The target is a helix-turn-helix domain-containing protein from Bacillaceae.

Target sequence: MNEYIMQPVDIRQWVYDNVYTTPEALSYLGVSRSRMSRMIKDGKITPIKKLGCTSLFLREDLEKKLEELIVLRAKYSPNGS

Starting nanobody, numbered sequentially along the chain: EVKLVESGGGLVQPGGSLRLSCAASGFTISPYVIGWYRQTPGKQRDLVADIKPGGRANYGDSVKGRFTISRDNTKNTVYLQMNSLKPEDTAVYYCAASRMIRSAPAYWGQGTQVTVSS

Folding the sequences together gives this model.
Amino acid sequence: MNEYIMQPVDIRQWVYDNVYTTPEALSYLGVSRSRMSRMIKDGKITPIKKLGCTSLFLREDLEKKLEELIVLRAKYSPNGS
Amino acid sequence: EVKLVESGGGLVQPGGSLRLSCAASGFTISPYVIGWYRQTPGKQRDLVADIKPGGRANYGDSVKGRFTISRDNTKNTVYLQMNSLKPEDTAVYYCAASRMIRSAPAYWGQGTQVTVSS
Repeated sequence: MNEYIMQPVDIRQWVYDNVYTTPEALSYLGVSRSRMSRMIKDGKITPIKKLGCTSLFLREDLEKKLEELIVLRAKYSPNGS
Repeated sequence: EVKLVESGGGLVQPGGSLRLSCAASGFTISPYVIGWYRQTPGKQRDLVADIKPGGRANYGDSVKGRFTISRDNTKNTVYLQMNSLKPEDTAVYYCAASRMIRSAPAYWGQGTQVTVSS
């Protein structure tokens, strides 16, 4: 007896919930397009796919990056710095 | 022990202004997308505005230009400034916190009534 059943319709919902475009990622992280480009170039975040000017990001990678940015912003904020 | 508490609702005449506050306790809002939703009887909750951890905001078309969302992480509070209020803005307004921009909210407030009537 198998404990799991995978269904095709769940994949579409999973993609909707877990794959984000560049504009969404910029908005979520609060970073400029130029800063995002530098982070990608430096390997600090890796899109799952690049399509010319557009990239796709995993939710998990964006959440991890946000946690790092929150720590950095707190460390270098005027009163917290 | 996690709570979101809305305040600032009330009765106002058309064209008036209200400022709603959403104070969080038991967690910090800084990594969250905070949204304001509104609900009229018999309808689902509609997104009015949200503000991302990085400070960028999104607004529903019917409130764009009239409402302003802002966050103050040092006070653990999010605000909704509502100007040029119309009778169709009458609803219960809820504050909600989500981990991501397309995720269902993890936490909801109890709601505050806004009534716009002459």

All structures and binding effects here are model predictions, and experiments might show something different.

In round 1, if we introduce Gly54Met into the binder's CDR2, what we see is looser predicted binding. The glycine only grazes target Tyr28, Leu29, Gly30 and Arg73, and with methionine the binder finds no reliable placement. There may be little room for a side chain here, where a target helix runs into a loop. The starting design remains the template on which swaps are made.

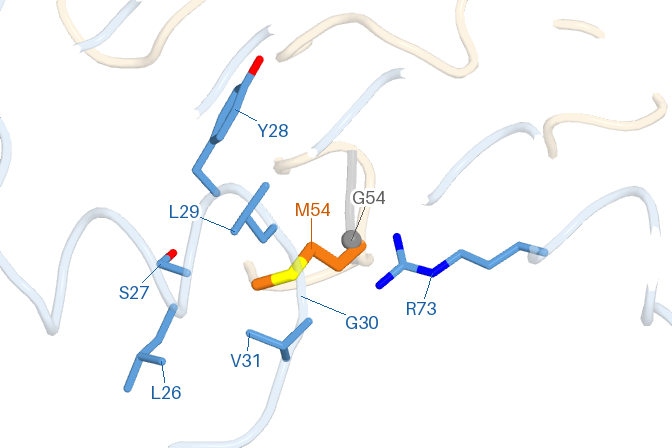
Gly54Met overlaid on the template's pose near target Tyr28, Gly30 and Arg73, with the old residue gray, the new one orange and the target blue. These views use one predicted model apiece and draw its polar contacts as dashes; the description keeps to bonds found in a majority of the models.

Round 2 assesses Lys52Leu + Arg56His, both in CDR2, and the modelled binding is stronger than the template's. Lys52 lies against target Ser27 and Tyr28, whereas leucine keeps only Ser27. His56 rests on Ser27 as the arginine does, but gives up a hydrogen bond to the backbone of target Val31. Elsewhere, binder Ser30 comes into contact with target Ile70. Shedding two long, charged side chains may suit this surface, though the contacts hardly explain the gain and neither swap can take the credit alone. Both enter the template.

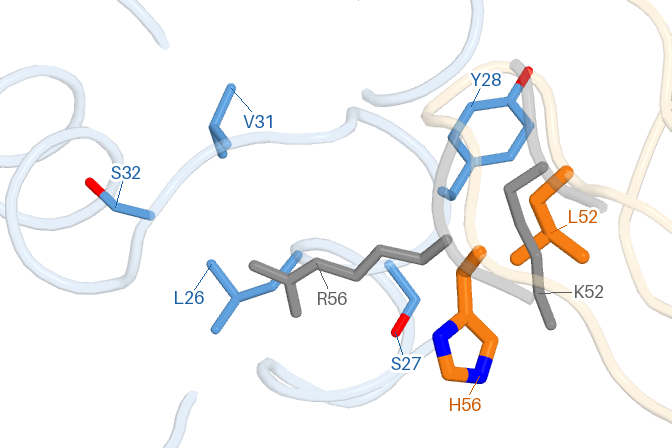
Lys52Leu + Arg56His beside target Ser27, Tyr28 and Val31.

From what the model says, Arg102Met in round 3 likely diminishes binding a great deal. This CDR3 arginine hydrogen-bonds to the backbone of target Tyr16 and Val19, lies against Tyr16 and Tyr20, and forms a salt bridge with Glu24. Methionine offers a long, flexible chain but neither the charge nor the side-chain hydrogen-bond donors, which is probably why no convincing complex emerges. Arg102 stays.

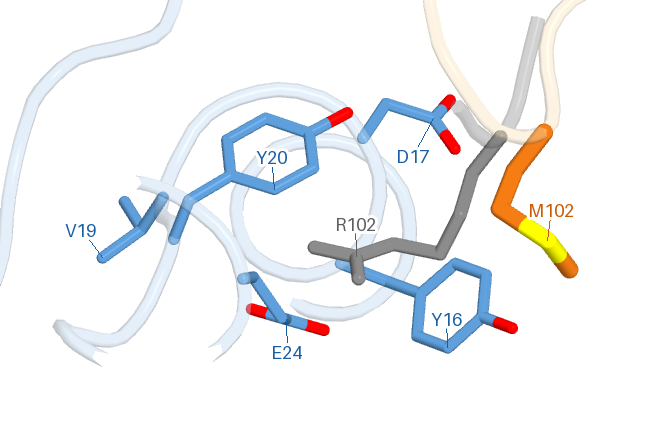
Arg102Met overlaid on the template's pose, with target Tyr16, Val19, Tyr20 and Glu24.

With Met100Phe + Arg102Gly in round 4, the predicted association seems to deteriorate sharply, and the binder's position becomes uncertain. Met100, also in CDR3, normally nestles among target Tyr20, Tyr28, Arg59 and Leu62, where a rigid ring may fit less easily. But glycine removes the entire Arg102 side chain, which could be enough to account for the loss, so we cannot judge the phenylalanine separately. Neither swap is kept.

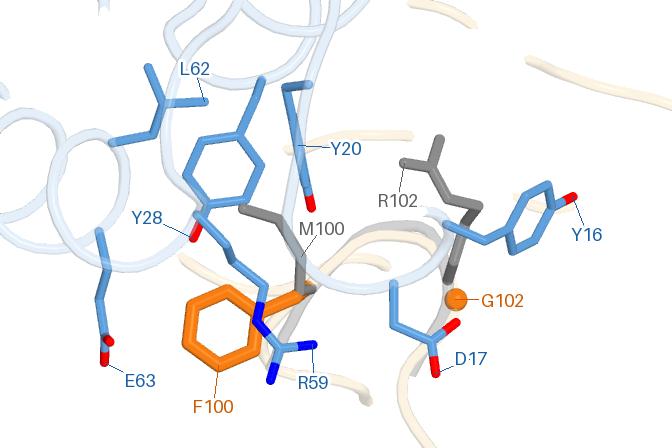
Met100Phe + Arg102Gly among target Tyr16, Tyr20, Tyr28 and Arg59.

If we introduce His56Ile in round 5, we can expect looser binding. Both side chains sit against target Ser27, so the contacts alone do not explain the difference. One possibility is that a polar imidazole makes a better neighbor for the serine hydroxyl than a branched hydrocarbon does. The template keeps its histidine.

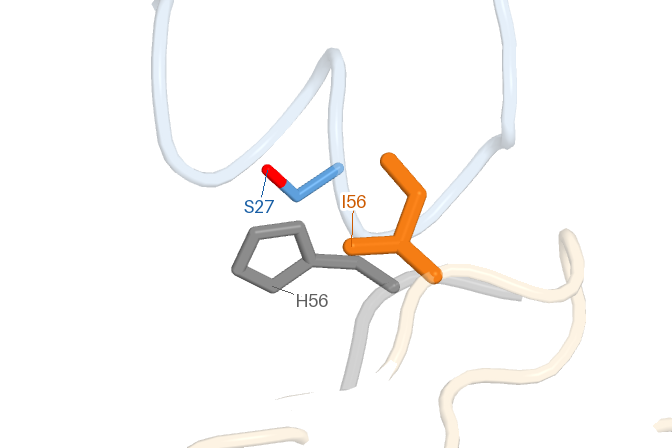
His56Ile next to target Ser27.

Round 6 examines Ser30Ala in the binder's CDR1, and its computed binding is stronger than the template's. The residue touches target Ile70 before and after, so the partner is the same and only the chemistry changes. An isoleucine side chain has nothing to offer a hydroxyl, and a plain methyl group presumably costs less to take out of water. Ala30 is carried forward.

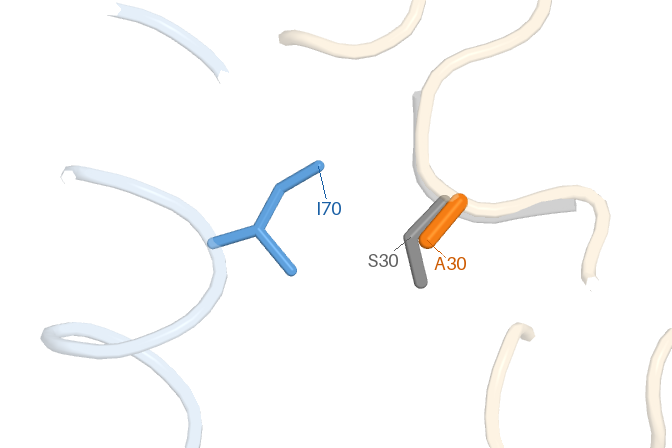
Ser30Ala next to target Ile70.

According to the model, Pro53Asn + Met100His in round 7 likely weakens binding severely, and the variant has no dependable docking geometry. In the template, Pro53 of CDR2 leans on target Tyr28 and Leu66, while Met100 meets that same tyrosine along with Tyr20, Arg59 and Leu62. Both swaps bring polar groups to a largely nonpolar patch, a plausible cause, although their shares cannot be separated. Both are dropped.

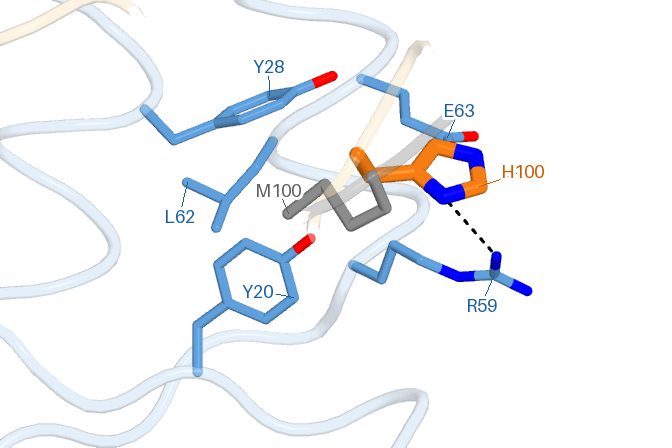
The Met100His swap among target Tyr20, Tyr28, Arg59 and Leu62.

With Gly54Asp + Arg102His in round 8, the modelled association appears to fall off steeply, with no well-defined complex. In the current template, Gly54 makes a main-chain hydrogen bond to the backbone of target Tyr28, and an aspartate could disturb that close approach. Histidine, short and mostly neutral, is unlikely to replace Arg102 in bridging target Glu24 and the backbone of Tyr16 and Val19. Either or both could be responsible, and the template is unchanged.

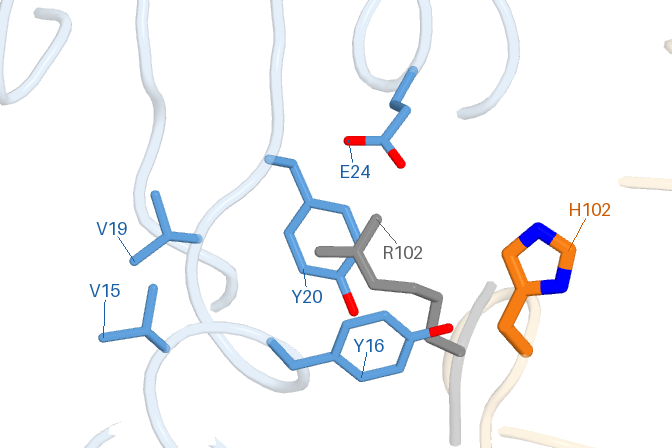
The Arg102His swap overlaid on the template's pose, near target Tyr16, Val19 and Glu24.

If we introduce Gly54Arg alone in round 9, the prediction is much looser binding. The model can no longer place the binder with confidence, so the backbone bond to target Tyr28 cannot be counted on. Since methionine also loses ground here, I suspect the position needs glycine's small size or its unusual backbone freedom. Gly54 stays.

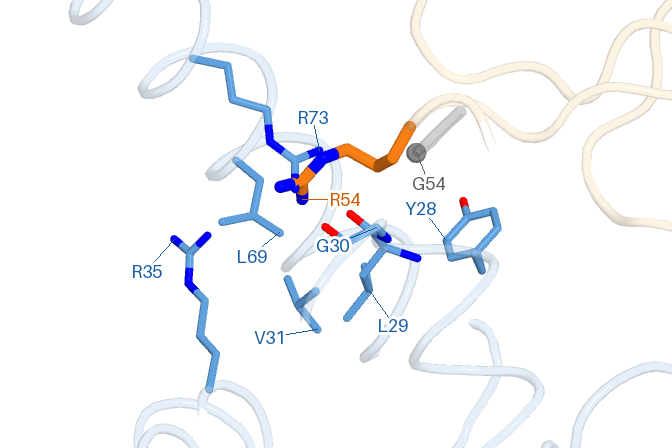
Gly54Arg overlaid on the template's pose, near target Tyr28, Leu29, Arg35 and Arg73.

In round 10 it is the Pro31Tyr variant that is assessed, and its predicted binding is on par with the template's. This CDR1 proline contacts target Ile70, and tyrosine keeps that contact while extending to Glu67. Binder Ala30, however, loses touch with Ile70. The gain and the loss may simply cancel, and Pro31 is retained.

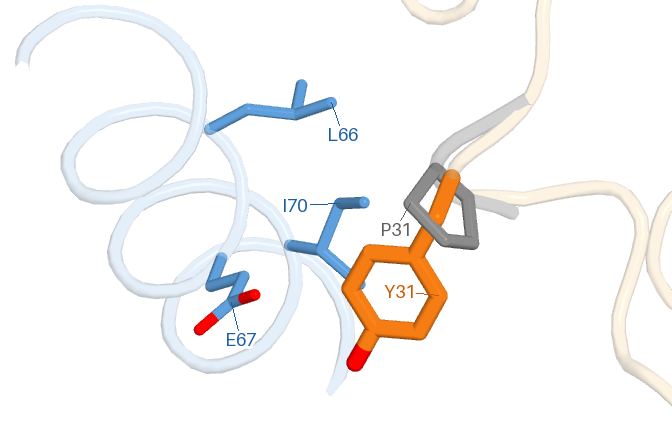
Pro31Tyr beside target Leu66, Glu67 and Ile70.

The model indicates that Met100Leu + Arg102Phe in round 11 likely diminishes binding greatly, leaving no trustworthy bound arrangement. Leucine is a fairly conservative replacement for the methionine near target Tyr20 and Tyr28. Phenylalanine might in principle lie against target Tyr16 and Tyr20, but its ring cannot supply the arginine's hydrogen bonds or salt bridge. Round 3 makes position 102 the likelier culprit, without clearing the leucine. Neither is adopted.

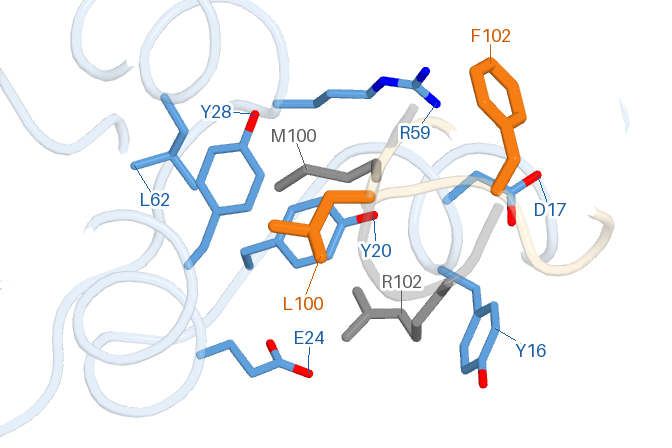
Met100Leu + Arg102Phe overlaid on the template's pose, with target Tyr16, Tyr20, Glu24 and Tyr28.

With Met100Tyr + Ile101Met in round 12, the computed association seems to deteriorate. Tyr100 reaches only target Arg59, giving up Tyr20, Tyr28 and Leu62, and binder Ser103 loses its hydrogen bond to Arg59. Met101 preserves the isoleucine's contacts with target Tyr20, Glu24 and Tyr28 and adds a bond from its own backbone to Tyr20. That pattern suggests a poor fit for the ring at 100, though neither swap is tested alone. The template stands.

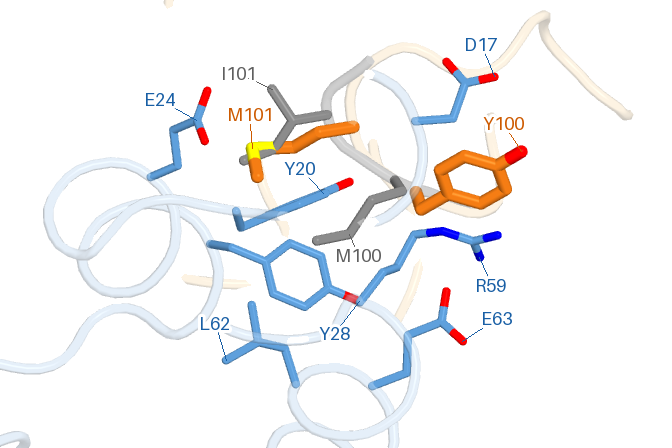
Met100Tyr + Ile101Met among target Tyr20, Glu24, Tyr28 and Arg59.

If we introduce Arg102Ser in round 13, we see far looser binding in the model, and no settled position for the binder. Serine can hydrogen-bond, but it is uncharged and probably much too short to span target Glu24 and the backbone of Tyr16 and Val19. Polarity alone seems insufficient, and the arginine is kept.

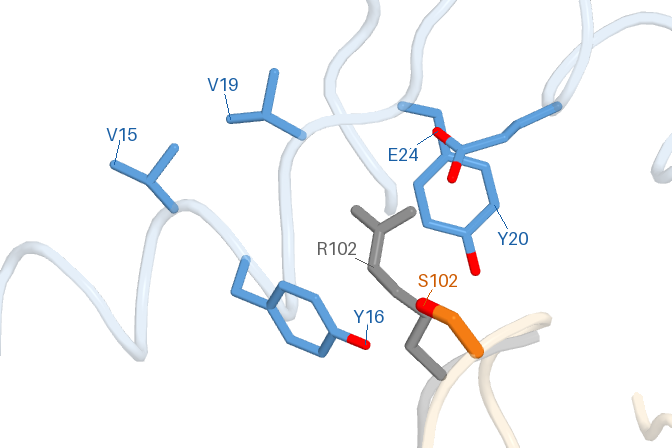
Arg102Ser near target Tyr16, Val19, Tyr20 and Glu24.

Round 14 assesses Leu52Thr, whose predicted binding is stronger than the template's. By now Leu52 touches both target Ser27 and Tyr28. Threonine keeps both contacts and adds a hydrogen bond to the Ser27 backbone, while in CDR3 the backbone of Ile101 gains one to target Tyr20. A compact side chain with both a hydroxyl and a methyl seems well suited to bonding and packing against this helix at once. Thr52 joins the template.

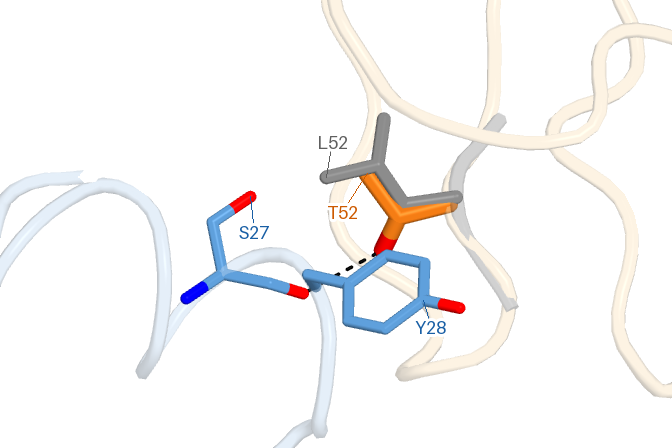
Leu52Thr beside target Ser27 and Tyr28.

From what the model says, Pro31Tyr + Thr52Gly in round 15 likely reduces binding by a wide margin. Tyr31 again reaches target Glu67 as well as Ile70, and binder Arg99 gains a salt bridge to Glu67. Gly52, though, has no lasting hold on the target, so the threonine's interactions with Ser27 and Tyr28 are gone. Because Pro31Tyr is about neutral on the earlier template, the glycine is the more probable cause. Both swaps are set aside.

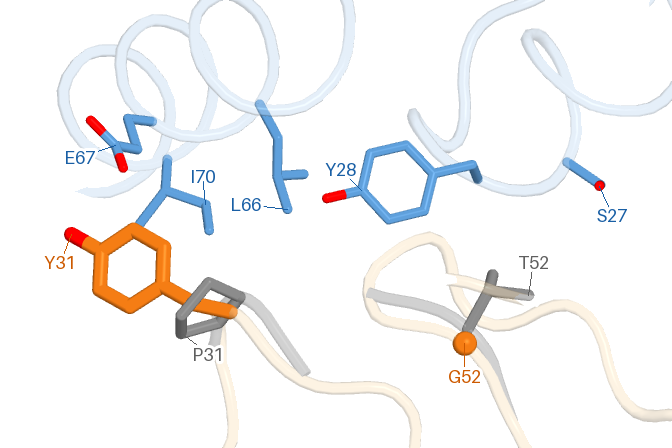
Pro31Tyr + Thr52Gly with target Ser27, Tyr28, Glu67 and Ile70.

With Arg102Ser in round 16, now on the Thr52 template, the predicted association again seems to deteriorate badly. Without the arginine's network around target Tyr16, Val19, Tyr20 and Glu24, the binder has no credible placement. The improvement in CDR2 apparently cannot compensate, and Arg102 remains.

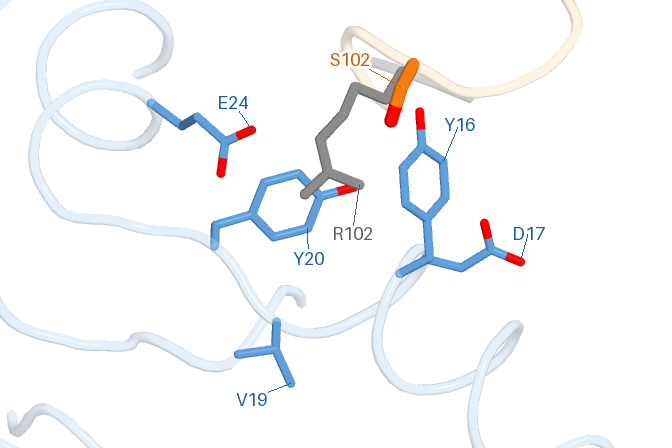
Arg102Ser overlaid on the template's pose, near target Tyr16, Tyr20 and Glu24.

If we introduce Thr52Asn in round 17, we can expect much looser binding. Asparagine keeps the hydrogen bond to the backbone of target Ser27 and even adds one to its side chain. Yet the packing against Ser27 and Tyr28 disappears, as does the backbone bond from binder Ile101 to target Tyr20. Extra hydrogen bonding seems a poor trade for a snug fit here, so threonine stays.

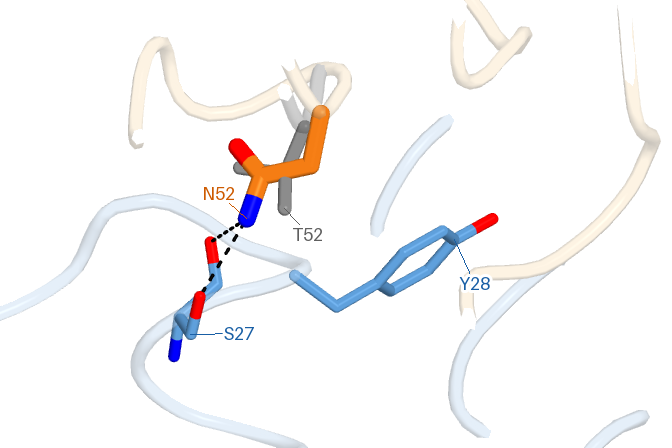
Thr52Asn beside target Ser27 and Tyr28.

Round 18 examines Arg99Ile + Ile101Asn in CDR3, and the computed binding is far weaker than the template's, with the complex left poorly defined. Arg99 only brushes target Tyr28, Arg59 and Glu63, whereas Ile101 lies against Tyr20 and Glu24 and bonds to Tyr20 through its backbone. Losing that nonpolar side chain is the easier explanation, but the arginine's charge could also matter near the target's glutamates. Neither swap is kept.

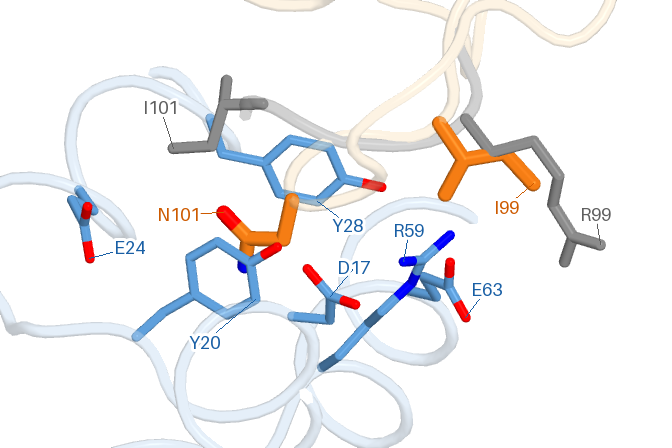
Arg99Ile + Ile101Asn overlaid on the template's pose, with target Tyr20, Glu24, Arg59 and Glu63.

The best design overall is the round 14 template, which differs from the start by Ser30Ala + Lys52Thr + Arg56His. It is predicted to bind far better than the starting nanobody, and its interface is modelled with confidence.

Its sequence: EVKLVESGGGLVQPGGSLRLSCAASGFTIAPYVIGWYRQTPGKQRDLVADITPGGHANYGDSVKGRFTISRDNTKNTVYLQMNSLKPEDTAVYYCAASRMIRSAPAYWGQGTQVTVSS

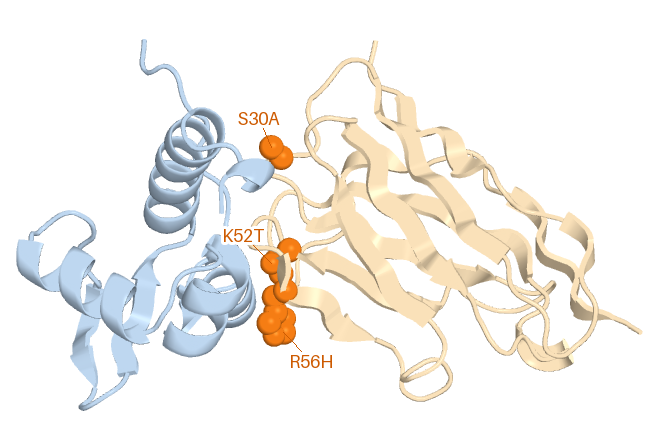
The whole final complex, with the target pale blue, the binder pale orange and the side chains that differ from the start as orange spheres.

What the predictions favor against this target is, first, a CDR3 anchored by arginine at 102, with the reach, charge and donors to engage target Glu24 and the backbone of Tyr16 and Val19. Every variant lacking it fares far worse. Beside it, they favor flexible, nonpolar Met100 against target Tyr20, Tyr28 and Arg59, and Ile101 against Tyr20 and Glu24, although the evidence for both comes only from paired swaps. Binder Ser103, never varied, adds a hydrogen bond to target Arg59.

In CDR2, the predictions favor a close fit around target Ser27 and Tyr28: threonine at 52 to pack and hydrogen-bond together, glycine at 54 to let the backbones meet, and histidine at 56, which bonds to Ser27 in the final model. Binder Pro53, changed only in a pair, covers target Tyr28 and Leu66. In CDR1 they prefer nonpolar contact with target Ile70, with alanine at 30 and either proline or tyrosine tolerated at 31. They argue against replacing Arg102, adding a long side chain at 54, putting isoleucine at 56, or giving up the packing at 52, even for another hydrogen bond.